The target is a P-II family nitrogen regulator from a Planctomycetota bacterium.

Target sequence: MRVPLKRFWVVVKPFKLPAVLEALEGFRVGGLLVSECRGYGRQKGHLELYEGSEYQITFLPKARIEFLASAFEADAIVEAVRSAAATGRIGDGKIFLSDVRRCEGWEGA

Starting binder sequence: PKAKYYNIDDGGPGYAESEEEFNAQYEVVSEEVDVRNMTLDEIKAKLRQPGLSPVVRKALLARLKKELRQ

All structures and outcomes here are computed from models of the binding interface, not measured.

The first step changes the binder's serine 30 to aspartate and valine 55 to isoleucine, and the result is predicted to bind more weakly than the starting design. Ser30, in a loop, hydrogen-bonds to the backbone of target Glu36, whereas Asp30 makes no lasting contact, perhaps repelled by that acidic residue. In helix 3, Ile55 keeps valine's contacts and adds target Pro61 and Lys62. The starting design remains the running best.

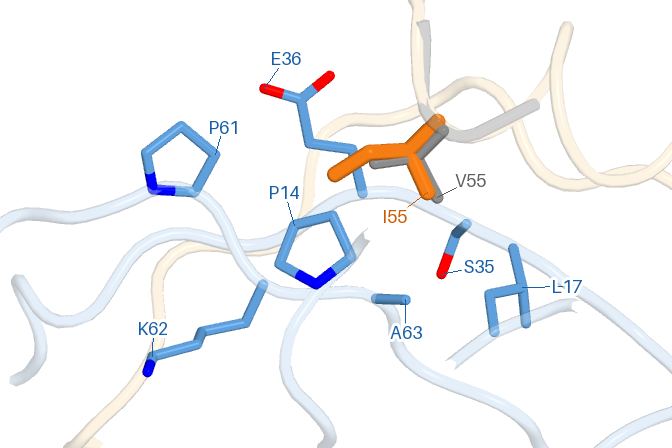
Valine 55 to isoleucine near target Pro14, Glu36 and Ala63, with the old side chain gray, the new one orange and target residues blue. Here and below, any dashes link polar atoms that lie close in one sampled model; the text goes by what most predictions agree on, which may be fewer bonds.

Next come alanine 3 to tyrosine, tyrosine 6 to valine and valine 33 to isoleucine. This design is predicted to bind more tightly and becomes the running best. In the first strand, the larger Tyr3 spans target Phe96 and Ser98, where alanine reached only Phe96. Val6 gives up target Leu97 but still meets Val78 and pairs with the Ile95 backbone. Loop residue Ile33 keeps its backbone bond to target Val34. Tyr3's broader coverage may help, though no substitution is tested alone.

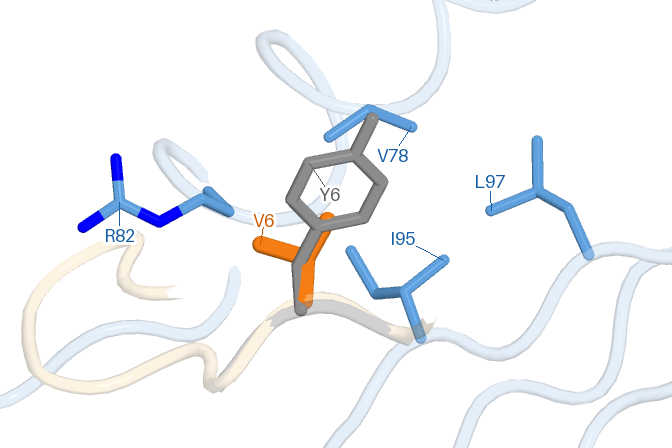
Tyrosine 6 to valine, with target Val78, Ile95 and Leu97.

With valine 6 to isoleucine and glutamate 32 to alanine, predicted binding is about the same, so neither is kept. Ile6 makes the same contacts as valine. Ala32, in a loop, loses the salt bridge to target Arg64 but also escapes the like charge of target Glu66, and these effects may cancel.

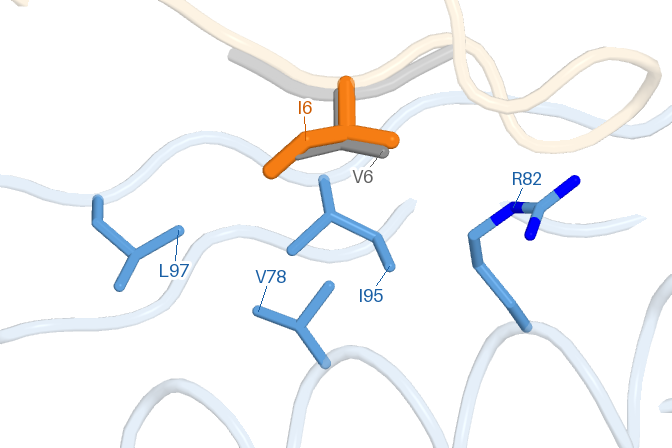
Valine 6 to isoleucine, with target Val78, Ile95 and Leu97.

Substituting aspartate 9 to phenylalanine, glutamine 25 to phenylalanine and valine 55 to arginine gives a design predicted to bind far more weakly. In the running best, loop residue Asp9 touches target Asp92, Gln25 in helix 1 hydrogen-bonds to target Tyr40 and Lys94, and Val55 nestles against target Pro14, Glu36 and Ala63. The variant cannot be placed reliably on the target, so bulk is only a possible cause.

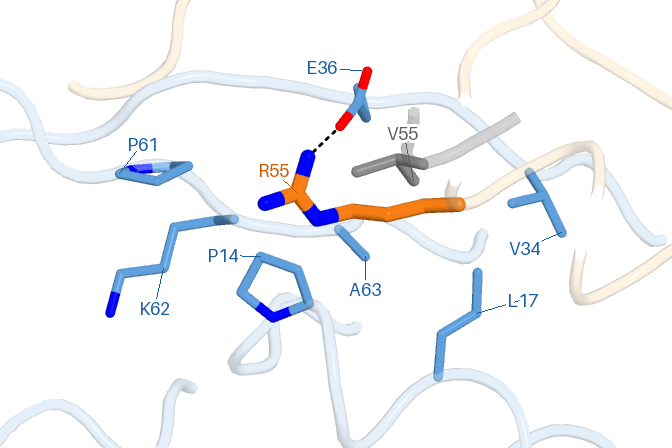
Valine 55 to arginine, with target Pro14, Glu36 and Ala63.

After tyrosine 3 to leucine, phenylalanine 22 to aspartate and arginine 36 to lysine, the binder is predicted to bind more weakly. Leu3 loses target Phe96, and Asp22 in helix 1 abandons phenylalanine's contacts with target Lys94 and Phe96. Loop residue Lys36 stays against target Leu32 and adds a bond to the Val29 backbone. Stripping aromatic cover from Phe96 is the likeliest cost.

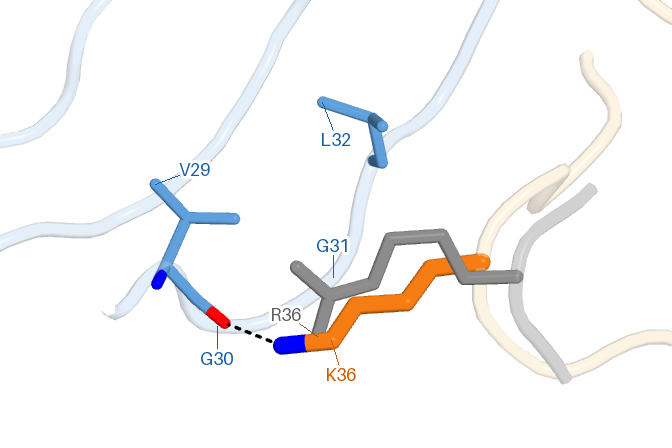
Arginine 36 to lysine, with target Val29 and Leu32.

The following step combines glutamate 19 to serine, asparagine 23 to tryptophan and serine 30 to alanine, and is predicted to bind more weakly. In helix 1, the short Ser19 loses target Trp9 and Ser98, while Trp23 lies across target Trp9, Val11 and Arg64, a surface asparagine only skirted. Ala30 has no hydroxyl to offer the target's Glu36 backbone. The losses apparently outweigh the new ring.

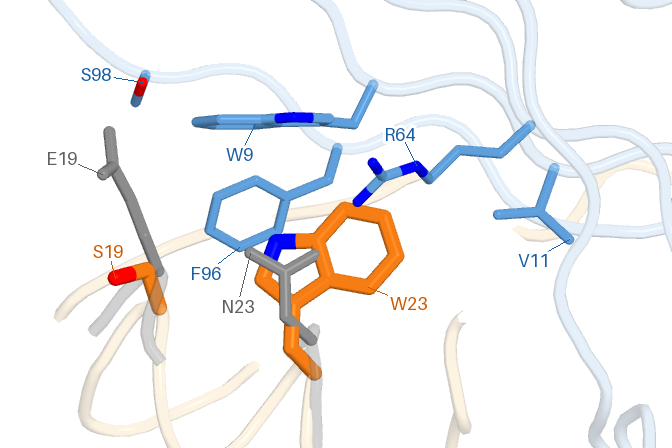
Glutamate 19 to serine and asparagine 23 to tryptophan, with target Trp9, Arg64 and Phe96.

Lysine 4 to phenylalanine with tyrosine 26 to arginine is predicted to bind more weakly. Position 4, in the first strand, only grazes the target either way. In the third strand, Tyr26 covers target Val11, Cys37, Gly39 and Lys94. Arg26 shifts toward Trp9 and Phe96 and brings its positive charge near the target's Arg64, probably a poor exchange for the ring.

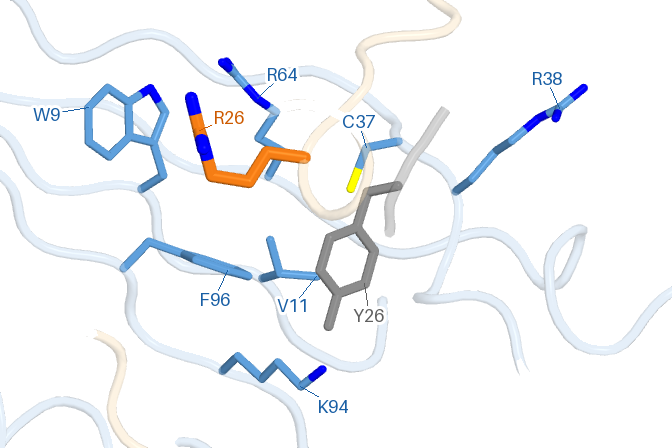
Tyrosine 26 to arginine, with target Val11, Cys37 and Arg64.

Changing valine 29 to threonine and lysine 58 to isoleucine yields a design predicted to bind more tightly, and it becomes the running best. Loop residue Thr29 resembles valine in shape but has a hydroxyl, and it adds hydrogen bonds to the backbone and side chain of target Glu36. In helix 3, Ile58 drops target Phe15 but keeps Pro14, Leu17 and Pro18, a nonpolar patch that should suit an uncharged residue. The backbones of binder Asp9 and Asp10 also gain bonds to target Arg82. Either substitution could be responsible.

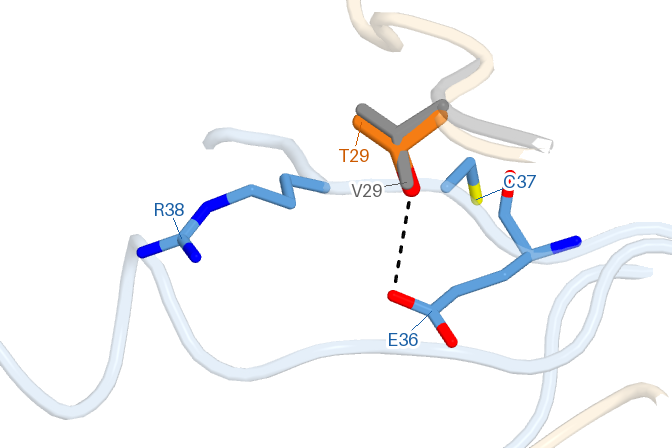
Valine 29 to threonine, with target Glu36, Cys37 and Arg38.

Alanine 16 to leucine and arginine 36 to tyrosine leave the binder predicted to bind more weakly. Leu16, in the second strand, makes fuller contact with target Phe96. Tyr36, however, trades arginine's bond to the target's Val29 backbone for contact with Leu32, and the Asp9 and Asp10 bonds to target Arg82 disappear. These polar losses may dominate.

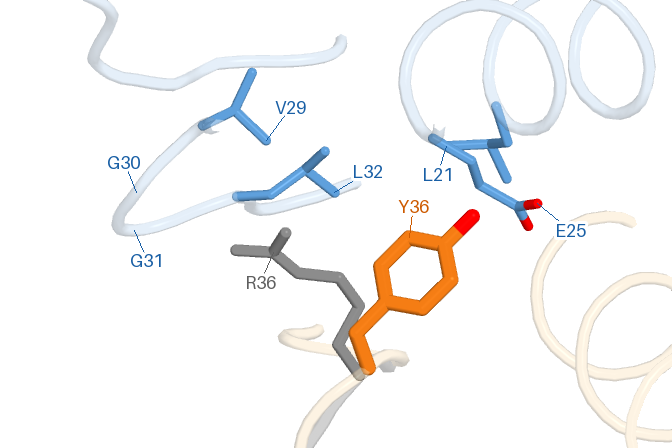
Arginine 36 to tyrosine, with target Val29 and Leu32.

With asparagine 7 to glutamate and serine 30 to threonine, the design is predicted to bind far more weakly. Glu7, in the first strand, turns a glancing contact with target Lys94 into a salt bridge, and Thr30 keeps serine's contacts with target Glu36. Asp9 and Asp10 again release target Arg82, but the contacts do not explain so large a drop.

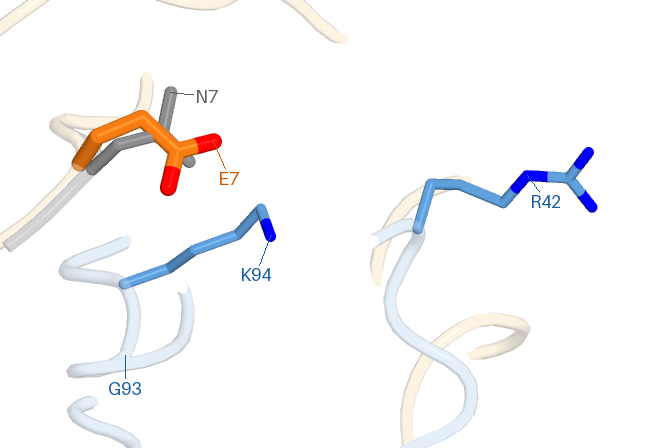
Asparagine 7 to glutamate, with target Gly93 and Lys94.

A step with aspartate 9 to glycine, glutamate 32 to alanine and glutamate 67 to aspartate is predicted to bind more weakly. Gly9 loses aspartate's hold on target Arg82, Gly88 and Asp92, Ala32 loses target Arg64, and position 67 in helix 3 stays off the interface. Since Ala32 appeared earlier without a net cost, suspicion falls on glycine, which may loosen its loop.

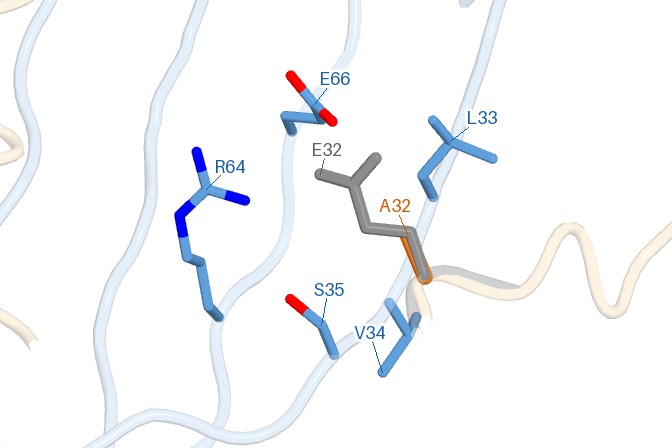
Glutamate 32 to alanine, with target Leu33, Arg64 and Glu66.

Valine 28 to serine and lysine 66 to methionine leave predicted binding essentially unchanged and are not retained. In the third strand, Ser28 hydrogen-bonds to target Arg64, which valine simply rested against. In helix 3, Met66 exchanges the salt bridge with target Glu25 for added nonpolar contact with Leu21. The trades seem to balance.

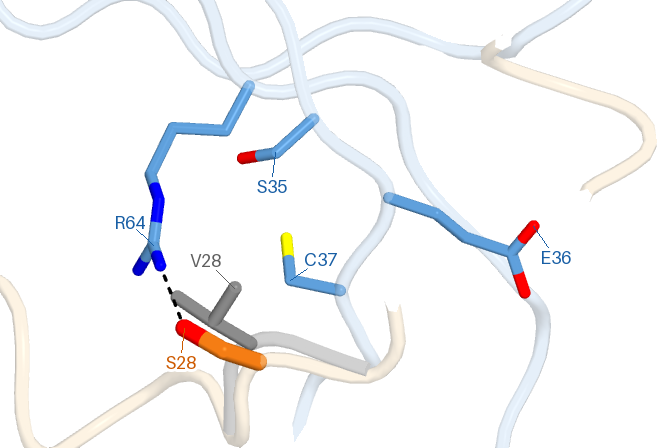
Valine 28 to serine, with target Glu36 and Arg64.

Pairing aspartate 9 to glycine with aspartate 10 to asparagine produces a binder predicted to bind more weakly. Gly9 only brushes target Asp92, and Asn10 bonds to the target's Gly88 backbone instead of Arg82. Binder Ile8 loses its bond to Arg82 too, again suggesting that the loop's shape matters.

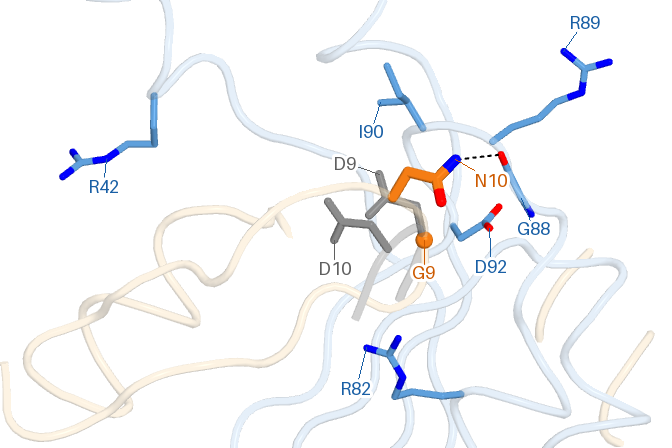
Aspartate 9 to glycine and aspartate 10 to asparagine, with target Arg82, Gly88 and Asp92.

For glutamate 19 to proline and isoleucine 33 to valine, predicted binding holds level, and the running best stands. Pro19 forfeits a salt bridge to target Arg7 and hydrogen bonds to Trp9 and Ser98, but lies against the rings of Trp9 and Phe96. Val33 keeps the backbone bond to target Val34. Nonpolar contact may compensate for the lost polar bonds.

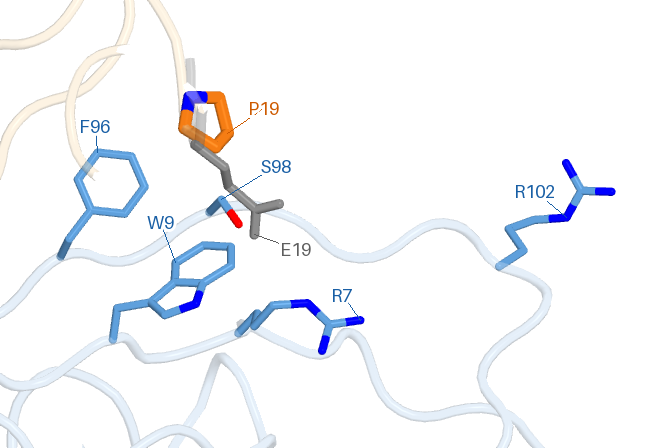
Glutamate 19 to proline, with target Arg7, Trp9 and Phe96.

The design carrying glutamate 32 to glutamine and lysine 66 to glutamate is predicted to bind more weakly. Gln32 swaps the salt bridge with target Arg64 for a hydrogen bond to target Glu66. At binder position 66, attraction to target Glu25 becomes a like-charge encounter. As neutral methionine appeared tolerable there, repulsion is the more plausible cause.

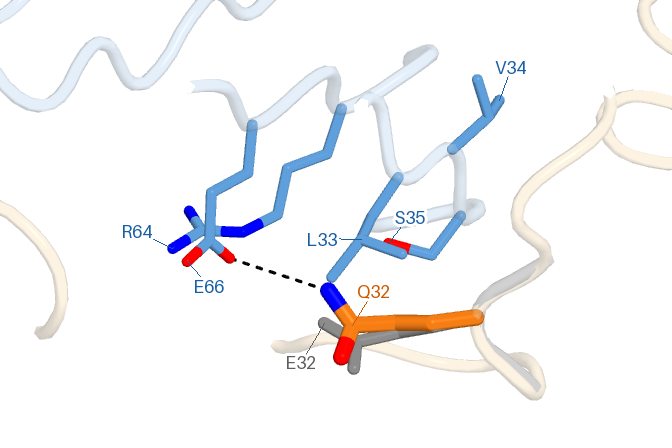
Glutamate 32 to glutamine, with target Ser35, Arg64 and Glu66.

Combining aspartate 9 to glycine, glutamine 25 to glutamate and glutamate 32 to alanine, the next step is predicted to bind more weakly. Glu25 on the binder turns a hydrogen bond with target Lys94 into a salt bridge, but Ala32 loses target Arg64, and Gly9 and Asp10 lose their bonds to target Arg82. Every Gly9 variant so far falls behind, though always alongside other substitutions.

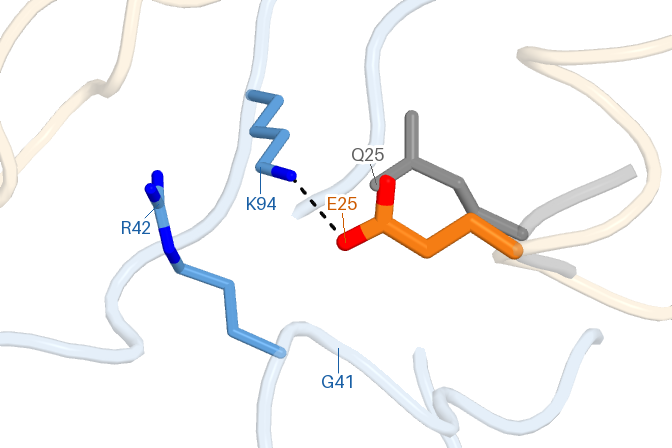
Glutamine 25 to glutamate, with target Gly41, Arg42 and Lys94.

Phenylalanine 22 to leucine, isoleucine 33 to leucine and arginine 36 to glutamate give a design predicted to bind far more weakly. Leu22 keeps target Trp9 and Phe96 but misses Lys94, and binder Tyr3 slips off Phe96. Leu33 preserves the backbone pairing, while binder Glu36 cannot donate arginine's hydrogen bond to target Val29. Damage at separate sites may add up.

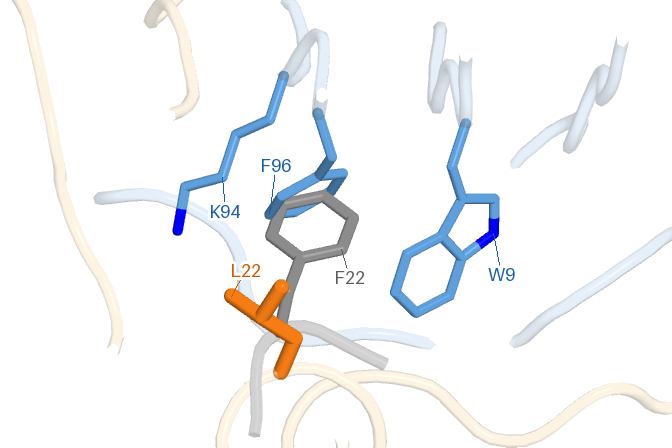
Phenylalanine 22 to leucine, with target Trp9, Lys94 and Phe96.

With glutamate 27 to proline, glutamate 31 to proline and valine 35 to leucine, predicted binding is much as before, and none is adopted. Pro27, in the third strand, retains the backbone bond to target Arg38, and loop position 31 remains peripheral. Leu35 reaches target Leu21, Leu32 and Val34, where valine had no stable contact. Hydrogen bonds lost from binder Asp10, Glu19 and Gln25 may offset this.

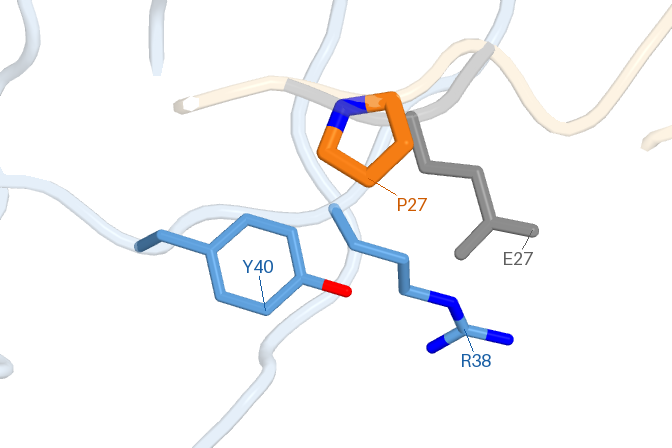
Glutamate 27 to proline, with target Arg38 and Tyr40.

The best design overall carries Tyr3, Val6, Thr29, Ile33 and Ile58. It is predicted to bind far more tightly than the start, with a confidently modelled interface.

Final binder sequence: PKYKYVNIDDGGPGYAESEEEFNAQYEVTSEEIDVRNMTLDEIKAKLRQPGLSPVVRIALLARLKKELRQ

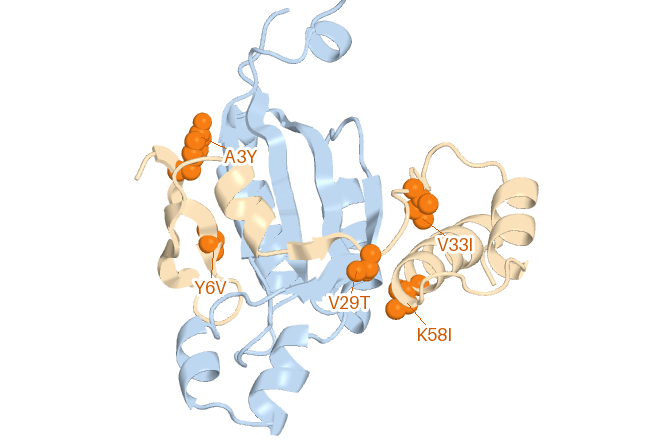
The final complex, with the target pale blue, the binder pale orange and side chains that differ from the start as orange spheres.

The predictions favor a binder that pairs its backbone with the target around Gly93 to Ile95 and Val34 to Tyr40, with Ile8 lodged among target Arg82, Ala85 and Ile95. They favor aromatic side chains at binder positions 3, 5 and 22 over target Phe96, and tyrosine at 26 over target Val11 and Cys37. Target Glu36 appears to suit the small hydroxyl residues Thr29 and Ser30, while the patch around target Pro14 and Pro18 suits aliphatic residues at 55 and 58. Designs keeping Asp9 and Arg36 also fare better than those replacing them.

The predictions argue against glycine at 9, losing the ring at 22 or 26, and placing like charges beside target Glu25, Glu36 or Arg64. A new salt bridge to target Lys94 accompanies no predicted gain. Since every step changes several residues, these preferences remain inferences.